Scientist: The starting design is a 94-residue minibinder against a GNAT family acetyltransferase from Cellvibrio.

The target sequence is MRTIRRATKDDSEAIAELYRELAPEVSTTVLPERVAVAANSAHTHLLVCDEGGEIIATALVCLCQDVMYGNQPFAIVDNMVVSEHYLREGIGKSLVDYIEDFCAQQDCSKIMLLASSENRSARDFYTAMGYDPDAKIGFVKYRKYFGI

The binder starts as SSFADKYVDLPIIYRDPDDPGKEVEANIYARIEDGKLVNAMIIDKDGKLLLYMNYDDLREFLKEKLGMSEEEIDKIMEKLEEKLEEKLKELEEQ

Predicted structure:
Amino acid sequence: MRTIRRATKDDSEAIAELYRELAPEVSTTVLPERVAVAANSAHTHLLVCDEGGEIIATALVCLCQDVMYGNQPFAIVDNMVVSEHYLREGIGKSLVDYIEDFCAQQDCSKIMLLASSENRSARDFYTAMGYDPDAKIGFVKYRKYFGI
Amino acid sequence: SSFADKYVDLPIIYRDPDDPGKEVEANIYARIEDGKLVNAMIIDKDGKLLLYMNYDDLREFLKEKLGMSEEEIDKIMEKLEEKLEEKLKELEEQ
Repeated sequence: MRTIRRATKDDSEAIAELYRELAPEVSTTVLPERVAVAANSAHTHLLVCDEGGEIIATALVCLCQDVMYGNQPFAIVDNMVVSEHYLREGIGKSLVDYIEDFCAQQDCSKIMLLASSENRSARDFYTAMGYDPDAKIGFVKYRKYFGI
Repeated sequence: SSFADKYVDLPIIYRDPDDPGKEVEANIYARIEDGKLVNAMIIDKDGKLLLYMNYDDLREFLKEKLGMSEEEIDKIMEKLEEKLEEKLKELEEQ
């Protein structure tokens, strides 16, 4: 049975492995206690795709409290990765469908995400799912540049 | 379109499999596609996601993971199908 569920601290090593696939040139640290905090958060939804006990994908969904549109929050999605061993099985679409269903239930005004400008595969994927790559301009400032 | 037009929902109560003395109040939301229910999303009363699965797996999930009786499951599945029929009739009538 393939399900999408919230991560628990026991998923931490599997999530760390997926993050190494996502960003192989970046040092990442997944702390089980931080995963446990996300498991109990009303605002941070760290998701995993569970295939018979194997964690094959993950995504992070953050519900952002807003004051511009009544009670409507908006969502930020980040850190989405599907195991390279499970590509082309529709898992990415399943995660996006879930995220949209959940955000619709939560009355979100919009879902926003960023992909590297060099990642054509991600751009084509999200565009095919109805995400507009030209709706906004993304600005990123990495920590080492703070103060500059 | 609105969430209400694309989904049926049904409140449920189940015993927490990890804490048998605790009852959990939640809702099942199931998406309508081509006149059929295609998934099941379970969200607790605080809006916390519990699980998302294919609708065809819902009966097995309720039995094996939530420990519900066949009678409880039959009632839930019947109510979901009734809500689907009602929603489809409403959409036809515009």

How does it sit?

Colleague: The structures and binding effects here are all computed, not measured. A binder strand pairs with the target backbone, binder Y52 against target I4. The binder's sheet covers the target helix carrying Y98, D101, F102 and Q105, while a binder helix rests against target M1. Each design is compared with the incumbent, the best so far.

Scientist: What does K48→G do in the binder?

Colleague: It is predicted to be neutral. This loop lysine only grazes target R6, A39 and N40, and glycine still brushes R6, so there is probably little to lose.

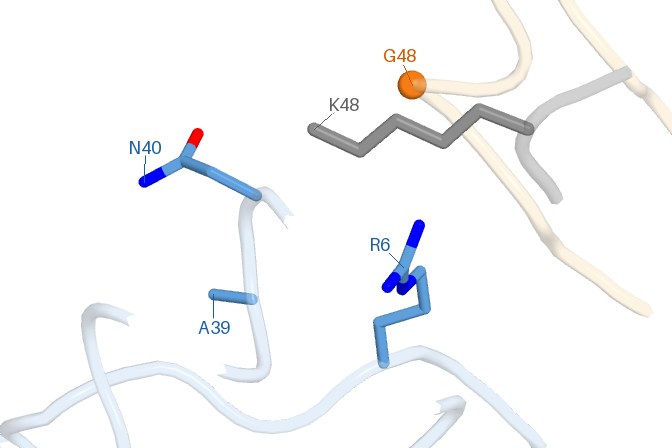
K48→G beside target R6, A39 and N40, with the old side chain gray, the new one orange and target residues blue. These views use one predicted model apiece and draw its polar contacts as dashes; a bond that most other predictions lack is treated as absent in the text.

Scientist: And Y7→E, on the first strand?

Colleague: Predicted affinity decreases. Tyrosine lies against target D101 and hydrogen-bonds to it. The mutant cannot be placed reliably, but repulsion between two carboxylates is a plausible cause.

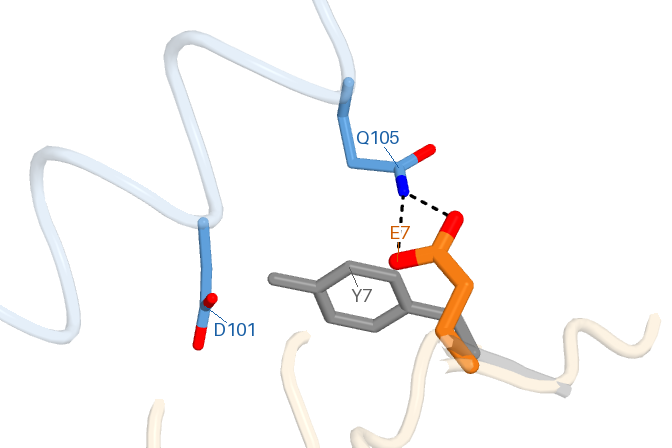
Y7→E with target D101 and Q105.

Scientist: What about R31→V, on the second strand?

Colleague: It is predicted to impair binding. Arginine forms a salt bridge with target D101, which valine cannot supply, though the mutant's pose is uncertain.

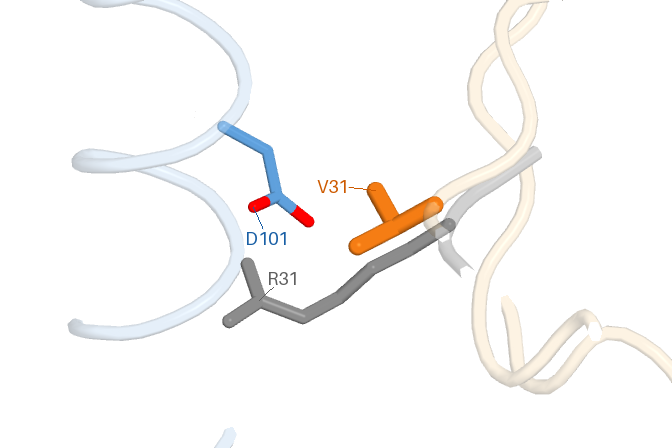
R31→V with target D101.

Scientist: How does L51→V fare?

Colleague: Predicted affinity increases greatly, making this the incumbent. On the fourth strand, leucine contacts target R5, whereas valine meets both T3 and R5. Neighboring binder L50 gains contact with target R6, Y98 and F102, although binder N39 loses its hydrogen bond to target D101. Valine's preference for strands may help seat this edge.

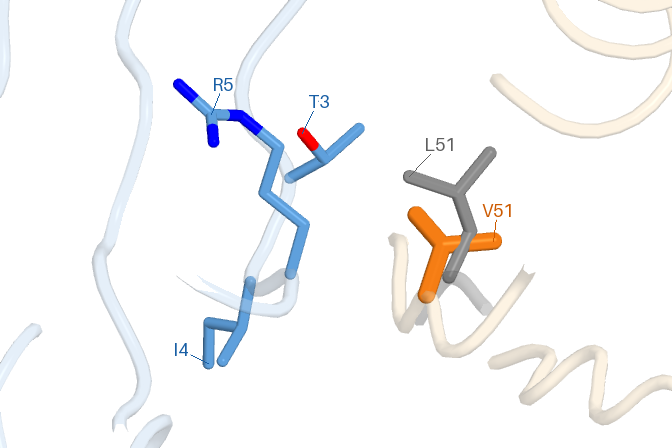
L51→V with target T3, I4 and R5.

Scientist: With V51 carried forward, what does M41→N do?

Colleague: It is predicted to be strongly deleterious. From the third strand, methionine reaches target Y98, D101, F102 and Q105. The shorter, polar asparagine only skims Y98 and Q105, which suggests that central packing is lost.

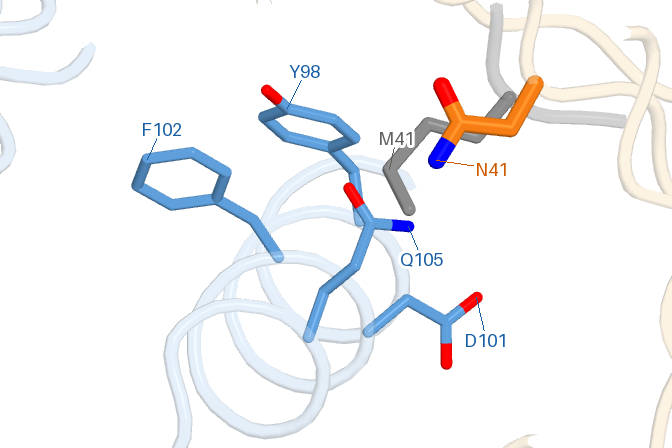
M41→N with target Y98, D101, F102 and Q105.

Scientist: And R31→A?

Colleague: Predicted affinity decreases. The salt bridge to target D101 disappears, and alanine makes no lasting contact in its place. As with valine, the missing charge is the likely cost.

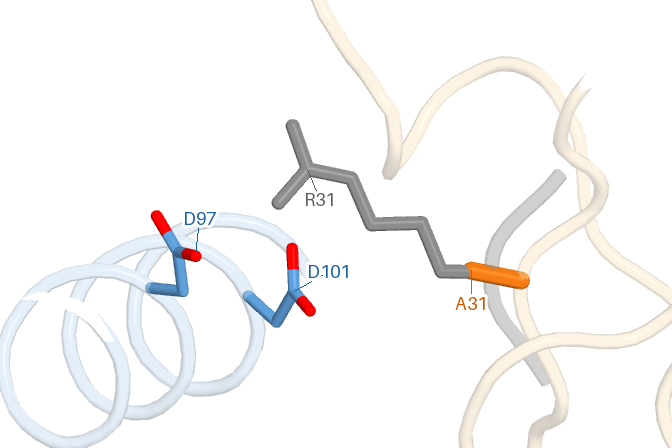
R31→A with target D97 and D101.

Scientist: What happens with M53→D, on the fourth strand?

Colleague: It is predicted to impair binding severely. Methionine hardly reaches target R2 and T3, and the mutant has no dependable pose, so the contacts leave this unexplained.

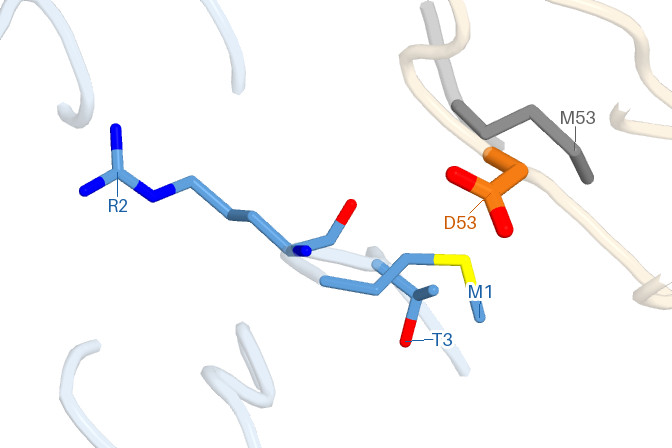
M53→D with target M1, R2 and T3.

Scientist: Suppose R31→K, L50→Q and D57→N come together?

Colleague: The combination is predicted to be neutral, so the incumbent stays. Lysine keeps the salt bridge to target D101. Glutamine trades leucine's packing against target H45 and Y98 for hydrogen bonds, and asparagine still touches target M1. The contacts look comparable, though individual effects could cancel.

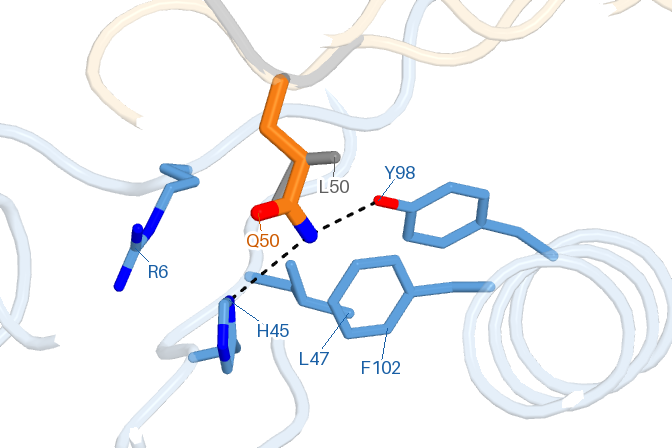
L50→Q with target R6, H45, Y98 and F102.

Scientist: What about Y29→L, on the second strand?

Colleague: Predicted affinity is essentially unchanged. Tyrosine's hydrogen bond and packing with target Q105 dwindle to a light touch. Binder N39 regains its hydrogen bond to target D101, which may compensate.

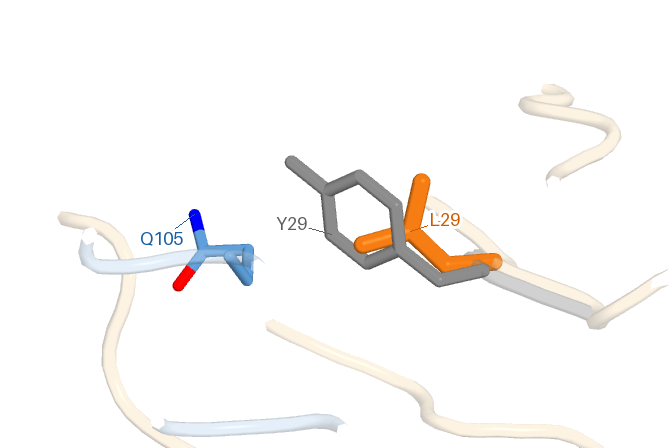
Y29→L with target Q105.

Scientist: And G47→L, in the loop before the fourth strand?

Colleague: It is predicted to improve binding, and it joins V51 in the incumbent. The backbone hydrogen bond to target R6 remains, while leucine adds contact with target H45, F102 and Q106, probably burying surface that glycine leaves open.

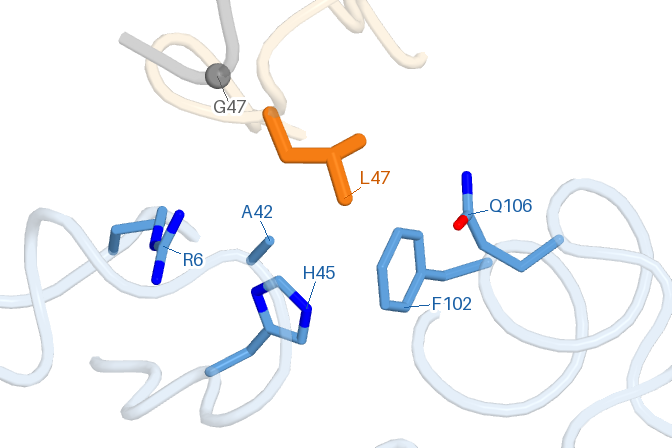
G47→L with target R6, H45, F102 and Q106.

Scientist: What does M53→T do?

Colleague: Predicted affinity decreases. Both side chains make only glancing contact near the target's N-terminus. However, binder V51 loses its packing against target T3 and R5, so the cost may be indirect.

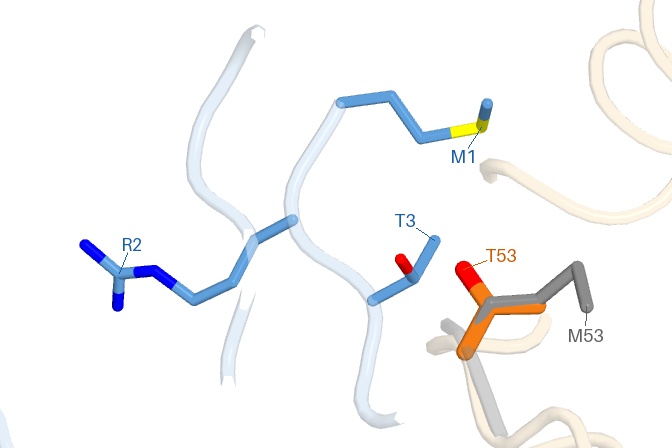
M53→T with target M1, R2 and T3.

Scientist: How about Y29→H, M41→T and E60→I?

Colleague: Together they are predicted to be highly deleterious. Threonine gives up methionine's close fit against target Y98, D101 and F102, and isoleucine loses glutamate's contact with target M1. Histidine hydrogen-bonds to target D101 instead of Q105, and binder R31 loses its salt bridge. The result echoes M41→N, but no single mutation can be blamed.

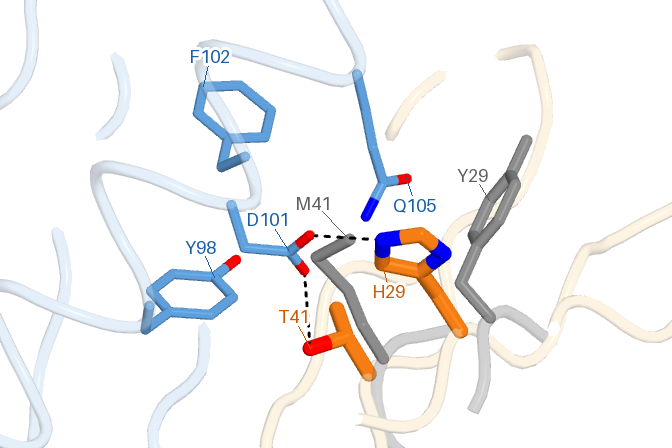
M41→T and Y29→H with target Y98, D101, F102 and Q105.

Scientist: And M41→K with E60→L and K65→V?

Colleague: Predicted affinity decreases sharply, with no trustworthy pose. In the incumbent, helix residues E60 and K65 both contact target M1. Replacing them could matter, as could putting a charge where methionine meets the target's aromatic rings.

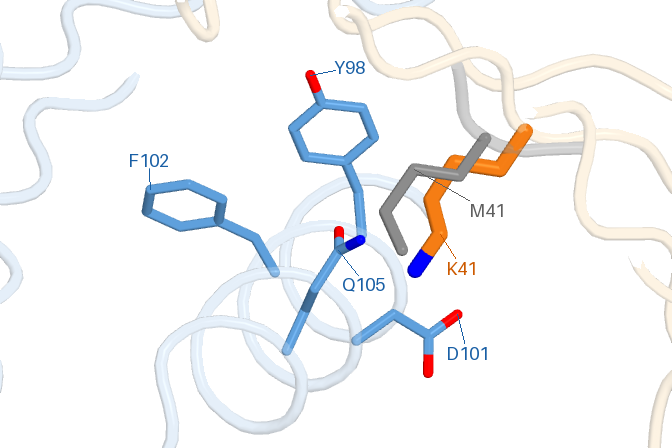
M41→K with target Y98, D101, F102 and Q105.

Scientist: What comes of R31→E, L50→V and Y52→Q?

Colleague: This design is predicted to impair binding greatly. Its placement is uncertain, but it reverses the charge facing target D101, shortens a side chain against F102 and removes the ring lying on I4 and Y98. Their effects cannot be separated.

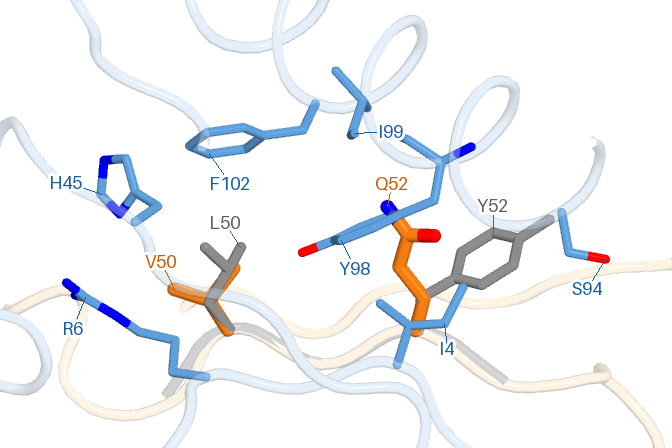
L50→V and Y52→Q, laid onto the earlier design's pose, with target I4, R6, H45, Y98 and F102.

Scientist: What about L50→T alone?

Colleague: It is predicted to be neutral and is not kept. Leucine contacts target R6, H45, Y98 and F102. Threonine stays against R6 and hydrogen-bonds to Y98, perhaps offsetting the lost packing.

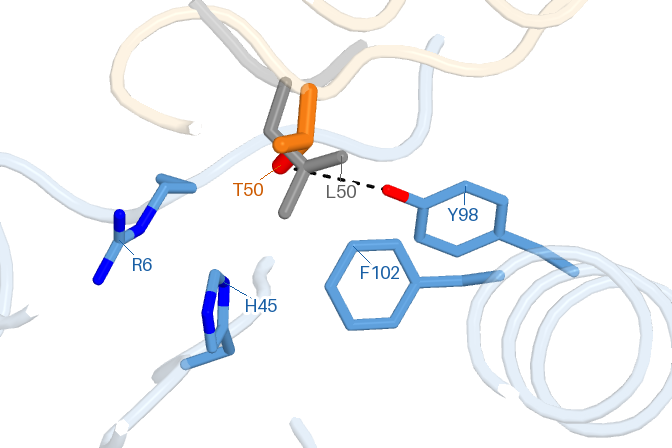
L50→T with target R6, H45, Y98 and F102.

Scientist: And K48→W, L50→W and Y52→V?

Colleague: Predicted affinity decreases steeply. Binder W48 reaches target N40, while W50 exchanges target H45 and Y98 for the target's own L47. Valine keeps the backbone pairing with target I4 but loses the packing there, and binder M41 parts from target Y98 and D101. Added bulk and the missing tyrosine ring may both disturb the fit.

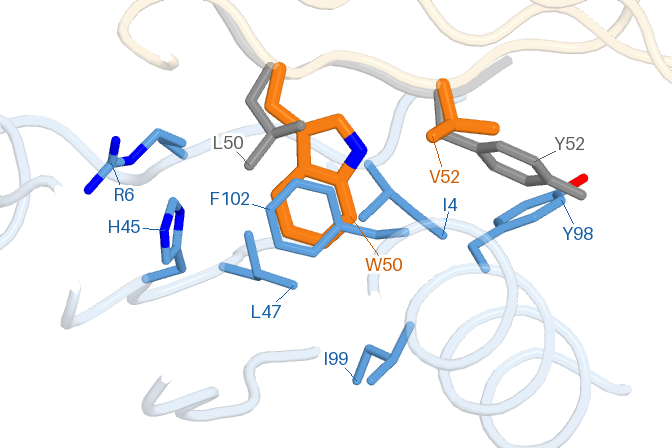
L50→W and Y52→V with target I4, R6, L47, Y98 and F102.

Scientist: How do Y7→F, R31→K and L50→T fare together?

Colleague: They are predicted to be beneficial, and all are kept. Phenylalanine stays against target D101 without tyrosine's hydrogen bond, lysine preserves the salt bridge, and threonine contacts target R6 and F102 but loses H45 and Y98. These contacts don't explain the gain. Since L50→T alone is predicted to be neutral, the benefit presumably involves the other mutations or the combination.

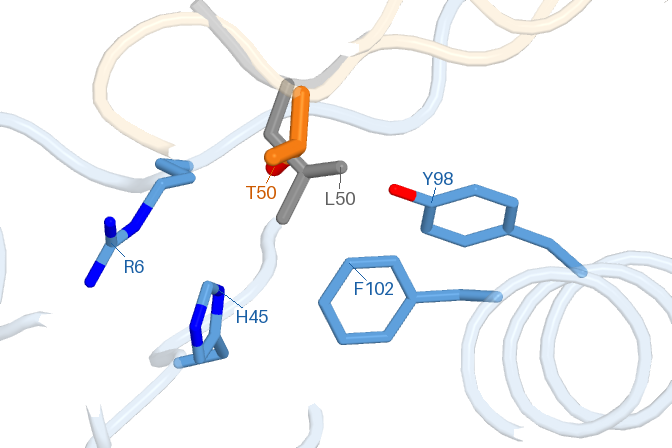
L50→T with target R6, H45, Y98 and F102.

Scientist: Which design is best overall?

Colleague: The one carrying Y7→F, R31→K, G47→L, L50→T and L51→V. Its predicted affinity is far above that of the start, and its interface is modelled with confidence.

Its sequence is SSFADKFVDLPIIYRDPDDPGKEVEANIYAKIEDGKLVNAMIIDKDLKLTVYMNYDDLREFLKEKLGMSEEEIDKIMEKLEEKLEEKLKELEEQ

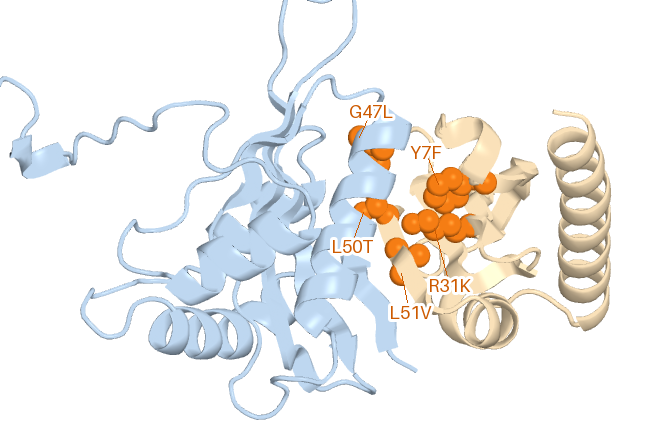
The whole final complex, with the target pale blue, the binder pale orange and side chains that differ from the start as orange spheres.

Scientist: So what does this target want from a binder?

Colleague: The predictions favor a sheet that pairs with the target's N-terminal strand and covers the neighboring helix. On the binder, that means a long nonpolar methionine at 41 against target Y98 and F102, a positive charge at 31 and an aromatic ring at 7 beside target D101. They also favor valine at 51 against target T3 and R5, and leucine at 47 toward target H45 and Q106. Tyrosine at 52 looks worth keeping, though it changes only alongside other mutations. Binder position 50 accepts leucine or threonine, and 29 and 48 show some tolerance.

The predictions argue against short polar residues at binder position 41, removing the charge at 31 and placing an acid at 7. They also disfavor aspartate or threonine in place of binder M53, even though that methionine has little direct contact with the target.